Fitting an antibody to a protein adenylyltransferase

This site poses a mixed chemical problem: aromatic and aliphatic side chains that favor burial share a helix with acidic ones that need water or polar partners, and a strand runs alongside. The target is a protein adenylyltransferase from Methanomicrobiales, possibly a single domain of it, and the binder is an antibody Fv.

Target sequence: MSTTSPSSLPIVLSELNSHIDKIRGTYGVTRLGVFGSVSRREDTLDSDIDILVDFPPEKGIYRKFIHLADELEEIFGRSVDLVTVK

Starting design: VH: QVQLVQSGAEVKKPGSSVKVSCKASGYTPDIKYISWVRQAPGQGLEYLGIIIVSPGLTNYNEKFKGRVTITADKSTSTAYMELSSLRSEDTAVYYCARDNGYEGPPNWFMGVWGQGTMVTVSS VL: DVVMTQSPLSLPVTLGQPASISCRSSQSLVNGNGITLLYWFQQRPGQSPRRLIYKTSRRSSGVPDRFSGSGSGTDFTLKISRVEAEDVGVYYCMQDFHDPFTFGQGTKLEIK

Co-folded model of the target and the binder:
């Protein structure tokens, strides 16, 4: 049985793509992608949106992490679980 | 219904260290950030530092010059702040605060505060 | 460090009257997206701080709508449209745009 509602993935990707240049310019990220249940089209509207981000090594990444998480939640209107490597 | 419960008051001698714990109670999505702030008696609020719990990224106010260490234990939902080489000027109430509260998107900064831990440094 | 300067430091107010607290930062708090990263906290006597306002003007959950925040750049204001007895306490502005995060010195609100 498929889910009872449409997957968020097309909407999440569309919103992300429309903001990506501004996000890269503001936060200096080198990679940003969707993973977890949204990427597998298994999410519900209440599911967190799992986002992987990669920052260049620099001072102040903790501020950029916090602020990017806030901005992504503004963009999606949903809870975002932002994860970074390194 | 999310609460942060801190360890009890401590009396310390100058030159020693103190470690304050901050435990999240109630079920909630993973805590994303824990910040530490202190307040000397009759004074304002002062930022000590932060941990971004996953991946354990920390930042400290340079005013404390390496005397502050912040850690977290995901398995117990507990964060810790250790302040070393204590001085009488470190006498203060120490607070933890998280960004995941009962408000809108969960990444909002300092939305839920612990009850505070009084640390008294006296000779 | 970015200095956050509050005015006044002591604010006696008649019950039911408006109150206004100013906060100035020594540097701009506007990020590259035009979002201003300014917070207001309330600390009632004997209690932990409580966040009232984030992103300059957004009320935290459970904060009465008589509290409002405004401003941009370096100049910010917290307003209470009609002061109630429960509003007694110290109010702090804070910024999290510049390292380290810094608070204003506080404004003590009292009922006169």
């Amino acid at each position: 049985m498929s889910t009872t509602s449409p997957s968020s993935l097309p909407i999440v990707l569309s919103e992300l793509n429309s903001h990506i240049d501004k996000i890269r310019g503001t936060y200096g990220v080198t990679r940003l992608g969707v993973f977890g249940s949204v990427s597998r089209r298994e999410d519900t509207l209440d599911s967190d949106i799992d986002i992987l981000v990669d920052f260049p090594p620099e001072k102040g990444i903790y501020r950029k992490f916090i602020h990017l998480a806030d901005e992504l939640e503004e963009i999606f209107g949903r809870s975002v679980d932002l994860v970074t490597v390194k | 219904q999310v609460q942060l419960v801190q360890s009890g008051a401590e009396v310390k001698k100058p030159g020693s260290s103190v470690k304050v714990s901050c435990k999240a109670s109630g079920y909630t999505p993973d805590i994303k950030y824990i910040s530490w702030v202190r307040q000397a008696p009759g004074q304002g609020l002062e930022y000590l530092g932060i941990i971004i719990v996953s991946p354990g990224l920390t930042n400290y106010n340079e005013k404390f010059k390496g005397r502050v260490t912040i850690t977290a234990d995901k398995s117990t939902s507990t964060a810790y702040m250790e302040l070393s080489s204590l001085r009488s000027e470190d006498t203060a109430v120490y607070y933890c605060a998280r960004d995941n509260g009962y408000e809108g998107p969960p990444n909002w900064f300092m939305g839920v505060w612990g009850q505070g831990t009084m640390v008294t440094v006296s000779s | 460090d970015v200095v956050m300067t509050q005015s006044p430091l002591s604010l006696p107010v008649t019950l039911g009257q408006p109150a206004s607290i100013s906060c100035r930062s020594s540097q701009s708090l506007v990020n590259g997206n035009g979002i201003t990263l300014l917070y207001w906290f309330q600390q009632r006597p004997g209690q932990s701080p409580r966040r009232l306002i984030y992103k300059t003007s957004r009320r935290s959950s459970g904060v009465p709508d008589r509290f409002s925040g405004s401003g941009s750049g370096t100049d910010f204001t917290l307003k209470i449209s009609r002061v109630e007895a429960e509003d007694v306490g110290v109010y702090y502005c804070m910024q999290d745009f510049h390292d380290p995060f810094t608070f204003g010195q506080g404004t003590k609100l009292e009922i006169k």

All structures and mutation effects here come from computational prediction, not measurement. The prefixes H: and L: mark the binder's heavy and light chains, and residues without a prefix belong to the target. Numbering is sequential along each chain. Each mutant is built on and compared with the running best, initially the starting design.

1. Q: Is L:N33E + L:L37K + L:R58H + L:F97L predicted to make the binder stick better? A: No, predicted binding stays roughly where it was. L:Glu33 gains a salt bridge to Lys22 but trades a hydrogen bond to Glu71 for an encounter between like charges. L:Lys37 pairs with Asp70, the L:Arg58 bridge to Glu74 disappears, and L:Leu97 keeps the backbone bond to Arg63. These effects may cancel, and the start remains the running best.

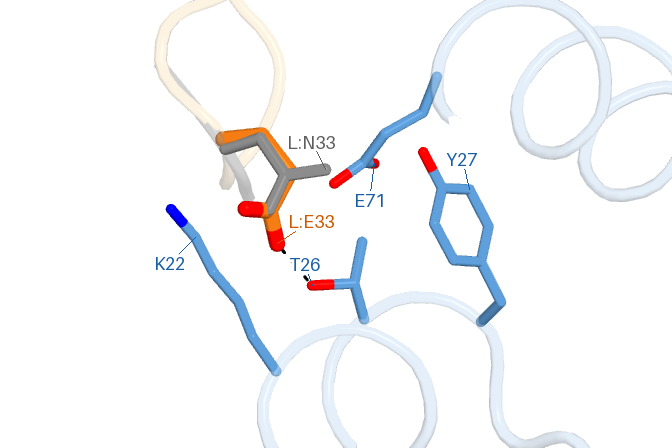
L:N33E is shown with the old side chain gray, the new one orange, and target Lys22, Thr26, Tyr27 and Glu71 blue. Throughout, dashed lines are the polar contacts of just the one model drawn; the text goes by what most predictions agree on, which may be fewer bonds.

2. Q: Gain, loss or no change from L:N33V + L:F97S? A: Essentially no predicted change. L:Val33 gives up hydrogen bonds to Thr26 and Glu71 while extending its packing to Tyr27. L:Ser97 loses the backbone bond to Arg63, but L:Asp96 and L:His98 now engage that arginine, which may compensate.

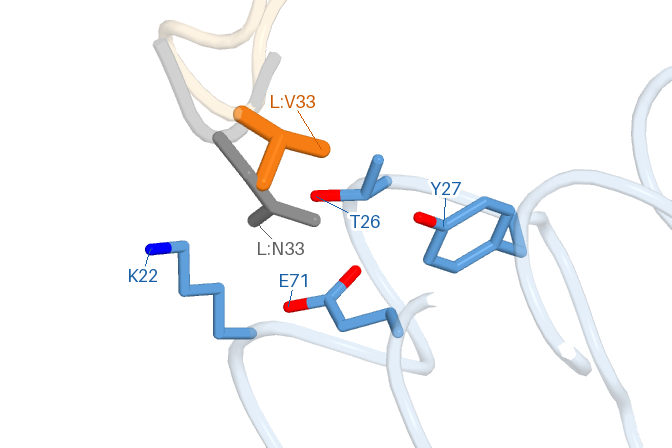
L:N33V is shown with target Lys22, Thr26, Tyr27 and Glu71.

3. Q: Choose one label for H:I52F: beneficial, detrimental, or neutral. A: Strongly detrimental, by prediction. H:Ile52, in CDR-H2, nestles against Tyr62 and Phe65. The mutant cannot be placed reliably on the target, so its contacts are unknown, but a rigid ring is plausibly too large for this space.

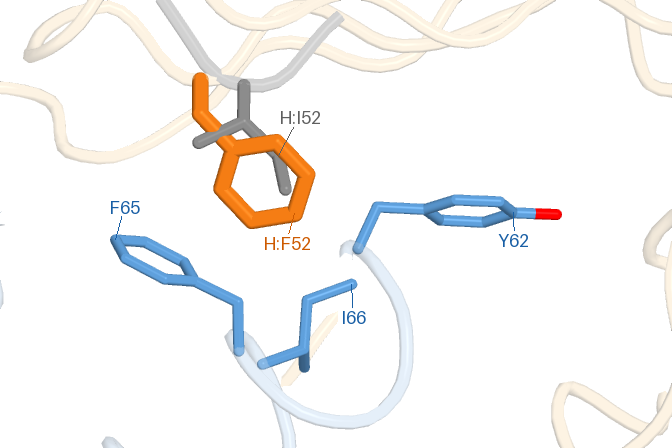
H:I52F is shown with target Tyr62, Phe65 and Ile66.

4. Q: Does H:Y33S + L:R58K + L:D96I + L:F101I improve predicted binding? A: No, it makes predicted binding worse. The original residues meet Ile66, Glu74, His67 and the Tyr62–Arg63 pair, respectively, and the mutant's placement is uncertain. Removing two aromatic rings from the helix face could be costly, although no single mutation can be blamed.

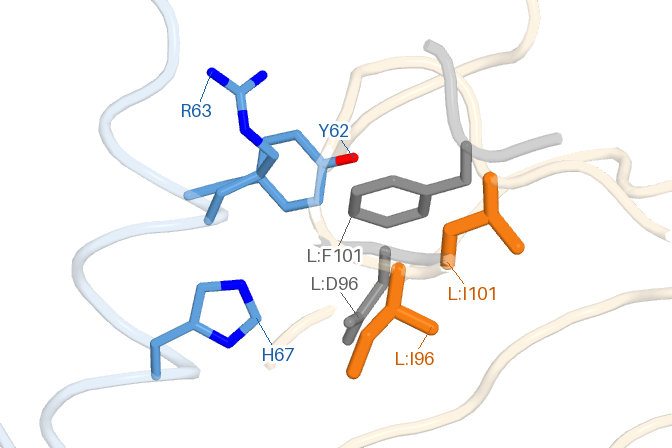
L:D96I + L:F101I is shown with target Tyr62, Arg63 and His67.

5. Q: Gain, loss or no change from H:N59I? A: A large predicted loss. H:Asn59 lies against Tyr62 and hydrogen-bonds to it, whereas isoleucine yields no dependable binding geometry. A nonpolar side chain that branches close to the backbone may suit this spot poorly in both shape and chemistry.

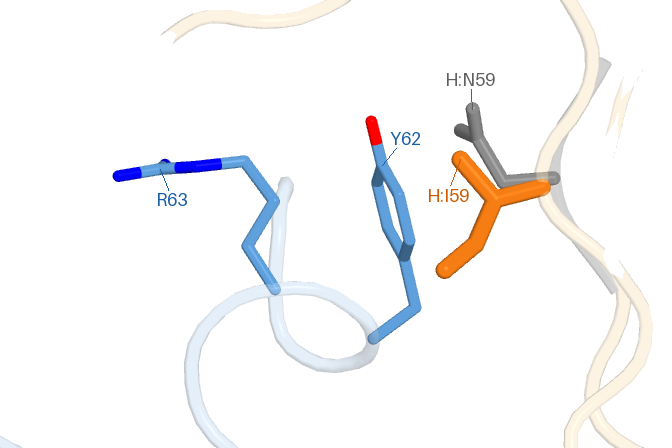
H:N59I is laid onto the earlier design's pose, with target Tyr62 and Arg63.

6. Q: Is L:G32N beneficial, detrimental, or neutral? A: Neutral in the prediction. L:Gly32 has no lasting contact with the target, and asparagine only grazes Gly25 and Thr26. This CDR-L1 position seems too peripheral for an added amide to matter.

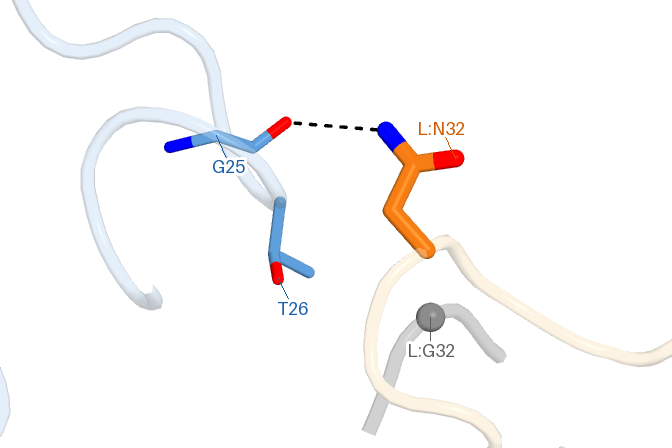
L:G32N is shown with target Gly25 and Thr26.

7. Q: Is L:R58N expected to make the binder stick better? A: No, predicted binding stays about the same. The shorter, uncharged asparagine drops the salt bridge to Glu74, while L:Asp96 adds contact with His67. Either that offsets the loss or the bridge is worth little, as is common for charge pairs exposed to water.

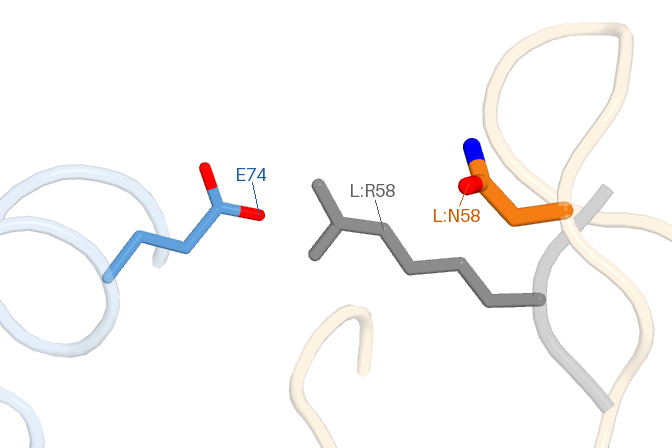
L:R58N is shown with target Glu74.

8. Q: Gain, loss or no change from H:Y33F + H:I52Y + H:P105K + L:G32L? A: A predicted loss. H:Tyr33 normally covers Ile66 and H:Ile52 meets Tyr62 and Phe65, while the other two positions hardly reach the target. No trustworthy complex emerges. The ring at H:52 is a reasonable suspect, given mutant 3, but its effect is not isolated here.

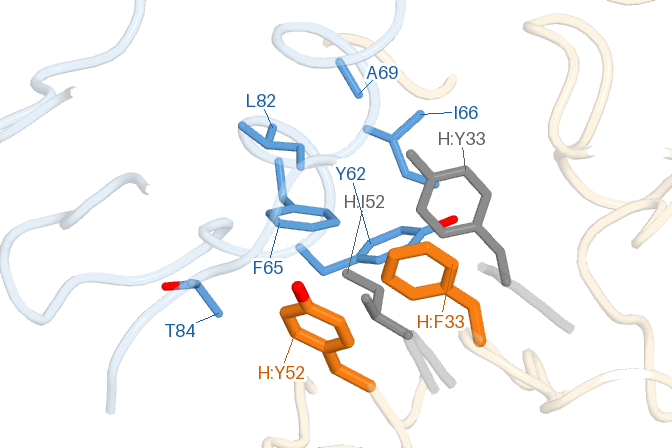
H:I52Y + H:Y33F is shown with target residues including Tyr62, Phe65 and Ile66.

9. Q: Choose one label for H:W108G: beneficial, detrimental, or neutral. A: Beneficial by prediction, and this mutant becomes the running best. In CDR-H3, a tryptophan resting on Asp70 gives way to a glycine that hydrogen-bonds to it through the backbone. Elsewhere, H:Lys32 reaches Ala69 and Leu82, and H:Ser54 pairs backbones with Thr84. A carboxylate probably prefers the polar partner, and removing bulk may let the heavy chain settle closer.

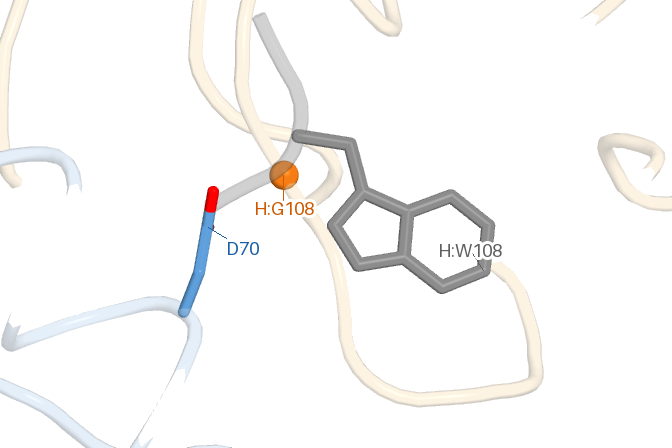
H:W108G is shown with target Asp70.

10. Q: Does H:G56D + H:P106T + H:N107H + L:D96N tighten predicted binding? A: No, predicted binding weakens. H:His107 picks up the packing against Glu73 that H:Thr106 gives up, and H:56 still only brushes Lys86. L:Asn96 retains just the backbone bond to His67, and H:Lys32 loses its salt bridge to Glu73. Those lost polar contacts may contribute to the decline.

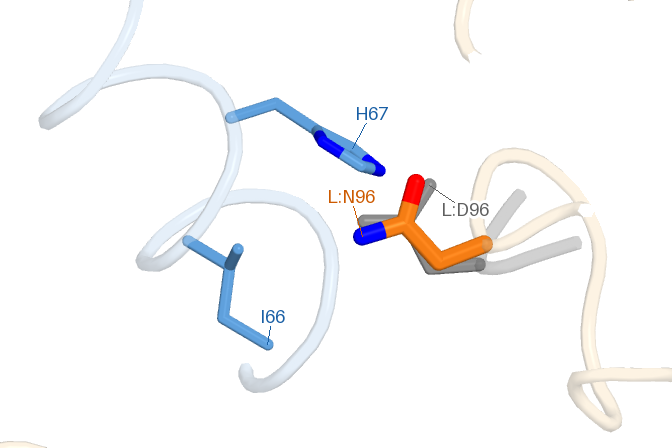
L:D96N is shown with target Ile66 and His67.

11. Q: Gain, loss or no change from H:P105G + H:N107S? A: A predicted gain, and both mutations join H:W108G in the running best. Where asparagine only skims the acidic patch, H:Ser107 hydrogen-bonds to Glu73 through both backbone and side chain. H:105 stays off the target, but H:Tyr102 now meets Glu73 and bonds to the Gly77 backbone. Glycine may free the loop while serine anchors it, though neither is tested alone.

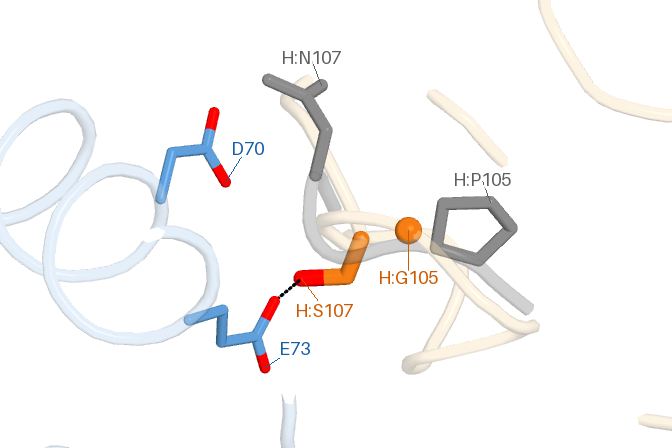
H:N107S + H:P105G is shown with target Asp70 and Glu73.

12. Q: Is L:L37Y + L:D96E + L:D99S + L:F101Y beneficial, detrimental, or neutral? A: Detrimental to predicted binding. L:Tyr37 still touches His67, but L:Glu96 keeps only its backbone bond there. L:Ser99 bonds to Tyr62 without the former packing, and L:Tyr101 no longer reaches Ile66. H:Ser54 also releases the target strand, so several small losses may add up.

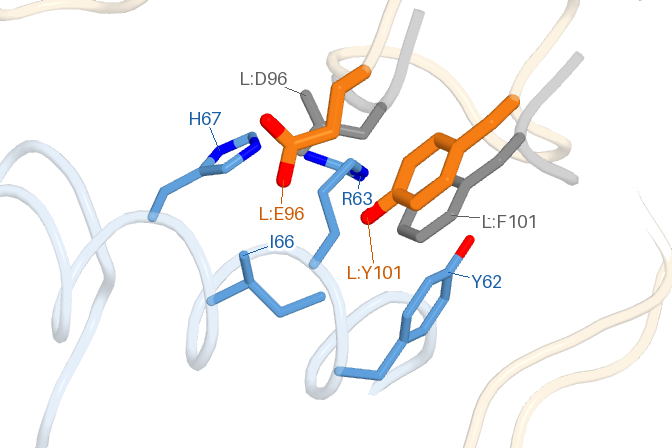
L:F101Y + L:D96E is shown with target Tyr62, Arg63, Ile66 and His67.

13. Q: Is H:Y33R + H:L57P predicted to make the binder stick better? A: No, it makes predicted binding far worse. H:Arg33 gains a salt bridge to Asp70 and a bond to the Ile66 backbone, yet abandons the tyrosine's contact with Phe65, and neighboring H:Lys32 loses Glu73. H:Pro57 gives up only a faint touch on Lys86 but could distort CDR-H2. Lost aromatic packing, loop strain or both may outweigh the new bonds.

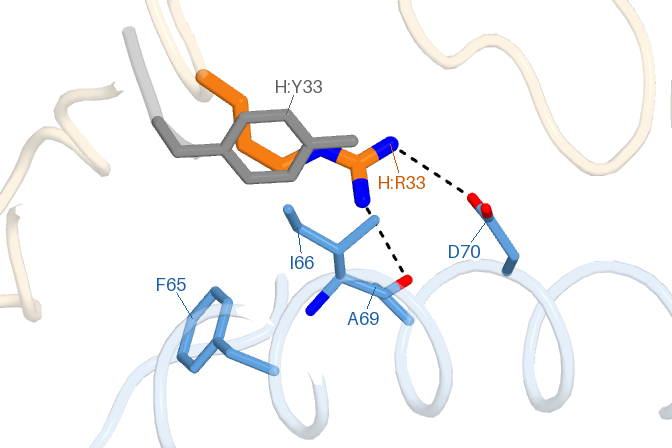
H:Y33R is shown with target Phe65, Ile66, Ala69 and Asp70.

14. Q: Gain, loss or no change from L:P100V? A: A predicted loss. L:Pro100 scarcely meets Tyr62 and valine makes no stable contact, so direct interactions explain little. Proline may instead hold CDR-L3 in shape. Heavy-chain packing also rearranges, with some contacts gained but H:Tyr33 leaving Phe65 and H:Ile50 leaving Ile66.

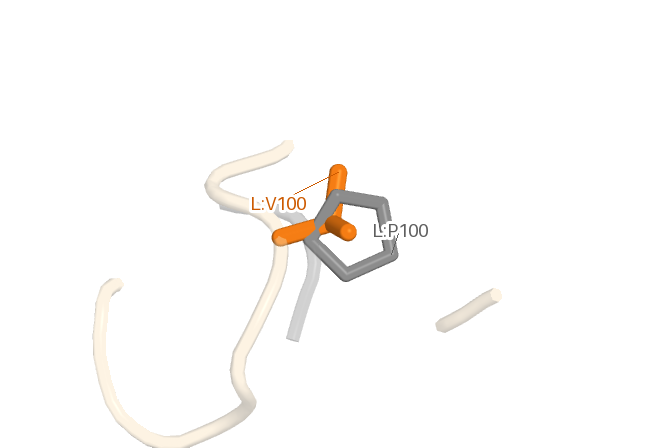
L:P100V is shown with the old binder laid onto the new pose and no target residue near enough to draw.

15. Q: Choose one label for H:S107L + L:K55R: beneficial, detrimental, or neutral. A: Detrimental, as modelled. H:Leu107 leans on Asp70 and forfeits the serine's hydrogen bonds to Glu73, whereas L:Arg55 preserves the lysine's salt bridge to Glu74. The serine's removal looks the likelier cause, although the pair is not separated.

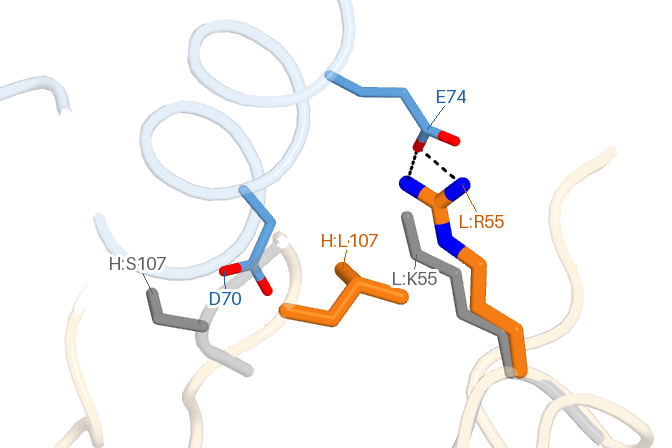
H:S107L + L:K55R is shown with target Asp70 and Glu74, the old binder laid onto the new pose.

16. Q: Does H:N59H improve predicted binding? A: No, it stays roughly where it was, and the running best is unchanged. Histidine keeps the packing against Tyr62 without the asparagine's hydrogen bond. That bond therefore seems dispensable, which suggests that isoleucine suffers in mutant 5 because the position prefers a flat, polar group.

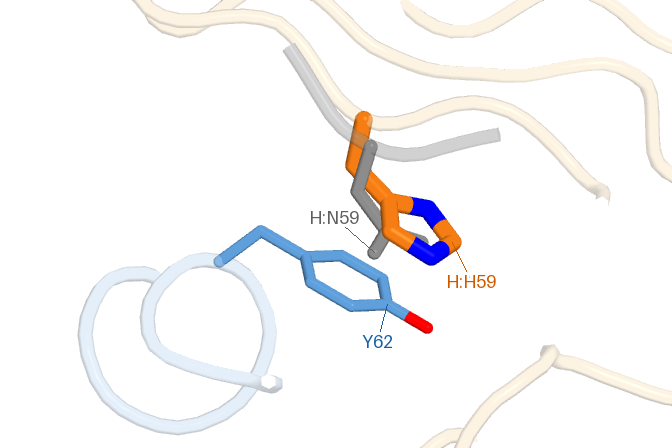
H:N59H is shown with target Tyr62.

17. Q: Gain, loss or no change from H:P55V + H:N59H + H:F109L + L:N33S? A: A predicted gain, and all four mutations enter the running best. H:Val55 sits on Val83 and Thr84, where proline spans Thr84 to Lys86, and nearby H:Ser54 bonds to the Leu82 backbone. H:His59 does hydrogen-bond to Tyr62 in this setting, and H:Leu109 still covers Ile66. L:Ser33 sheds some packing but keeps the bonds to Thr26 and Glu71, adding a backbone bond to Thr26. A better fit at the site's edges may be responsible, but the credit belongs to the set.

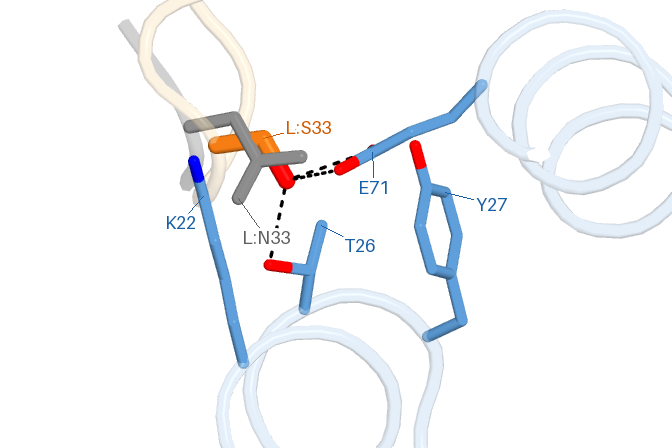
L:N33S is shown with target Lys22, Thr26, Tyr27 and Glu71.

Mutant 17 is the overall best, carrying H:P55V + H:N59H + H:P105G + H:N107S + H:W108G + H:F109L + L:N33S. Its predicted binding is far better than that of the start, and its interface is modelled with confidence.

Final design: VH: QVQLVQSGAEVKKPGSSVKVSCKASGYTPDIKYISWVRQAPGQGLEYLGIIIVSVGLTHYNEKFKGRVTITADKSTSTAYMELSSLRSEDTAVYYCARDNGYEGGPSGLMGVWGQGTMVTVSS VL: DVVMTQSPLSLPVTLGQPASISCRSSQSLVNGSGITLLYWFQQRPGQSPRRLIYKTSRRSSGVPDRFSGSGSGTDFTLKISRVEAEDVGVYYCMQDFHDPFTFGQGTKLEIK

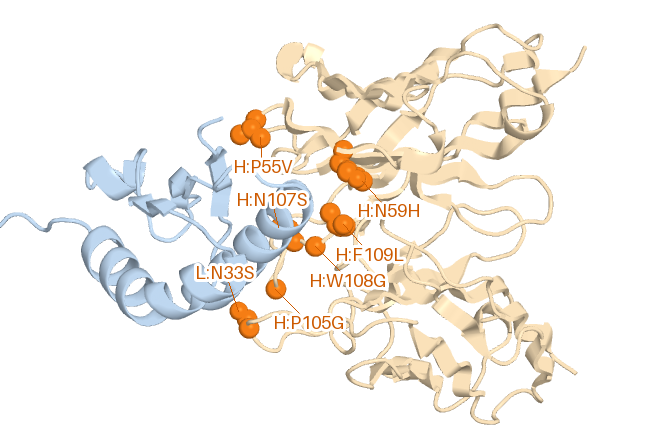
The whole final complex is shown with the target pale blue, the binder pale orange, and side chains that differ from the start as orange spheres.

The predictions favor a binder that closely covers Tyr62, Phe65 and Ile66. That means aliphatic side chains at H:50, H:52 and H:57, aromatic ones at H:33 and L:101, and a hydrophobic one at H:109. Tyr62 also takes polar partners, namely L:Asp99 and asparagine or histidine at H:59. CDR-L3 holds Arg63 and His67 through backbone bonds, probably helped by L:Pro100.

At Asp70 and Glu73, the predictions favor small CDR-H3 residues that offer hydrogen bonds, especially H:Gly108, along with H:Ser107 in the company of H:Gly105. H:Lys32 and L:Lys55 supply opposite charges, while H:Ser54 and H:Val55 engage the strand. L:33 and L:58 appear more forgiving.

The clearest things to avoid are a bulky ring at H:52, isoleucine at H:59, tryptophan at H:108 and valine at L:100. Combinations that replace H:Tyr33 or H:Ser107 also fare worse, and an added salt bridge does not by itself assure better predicted binding.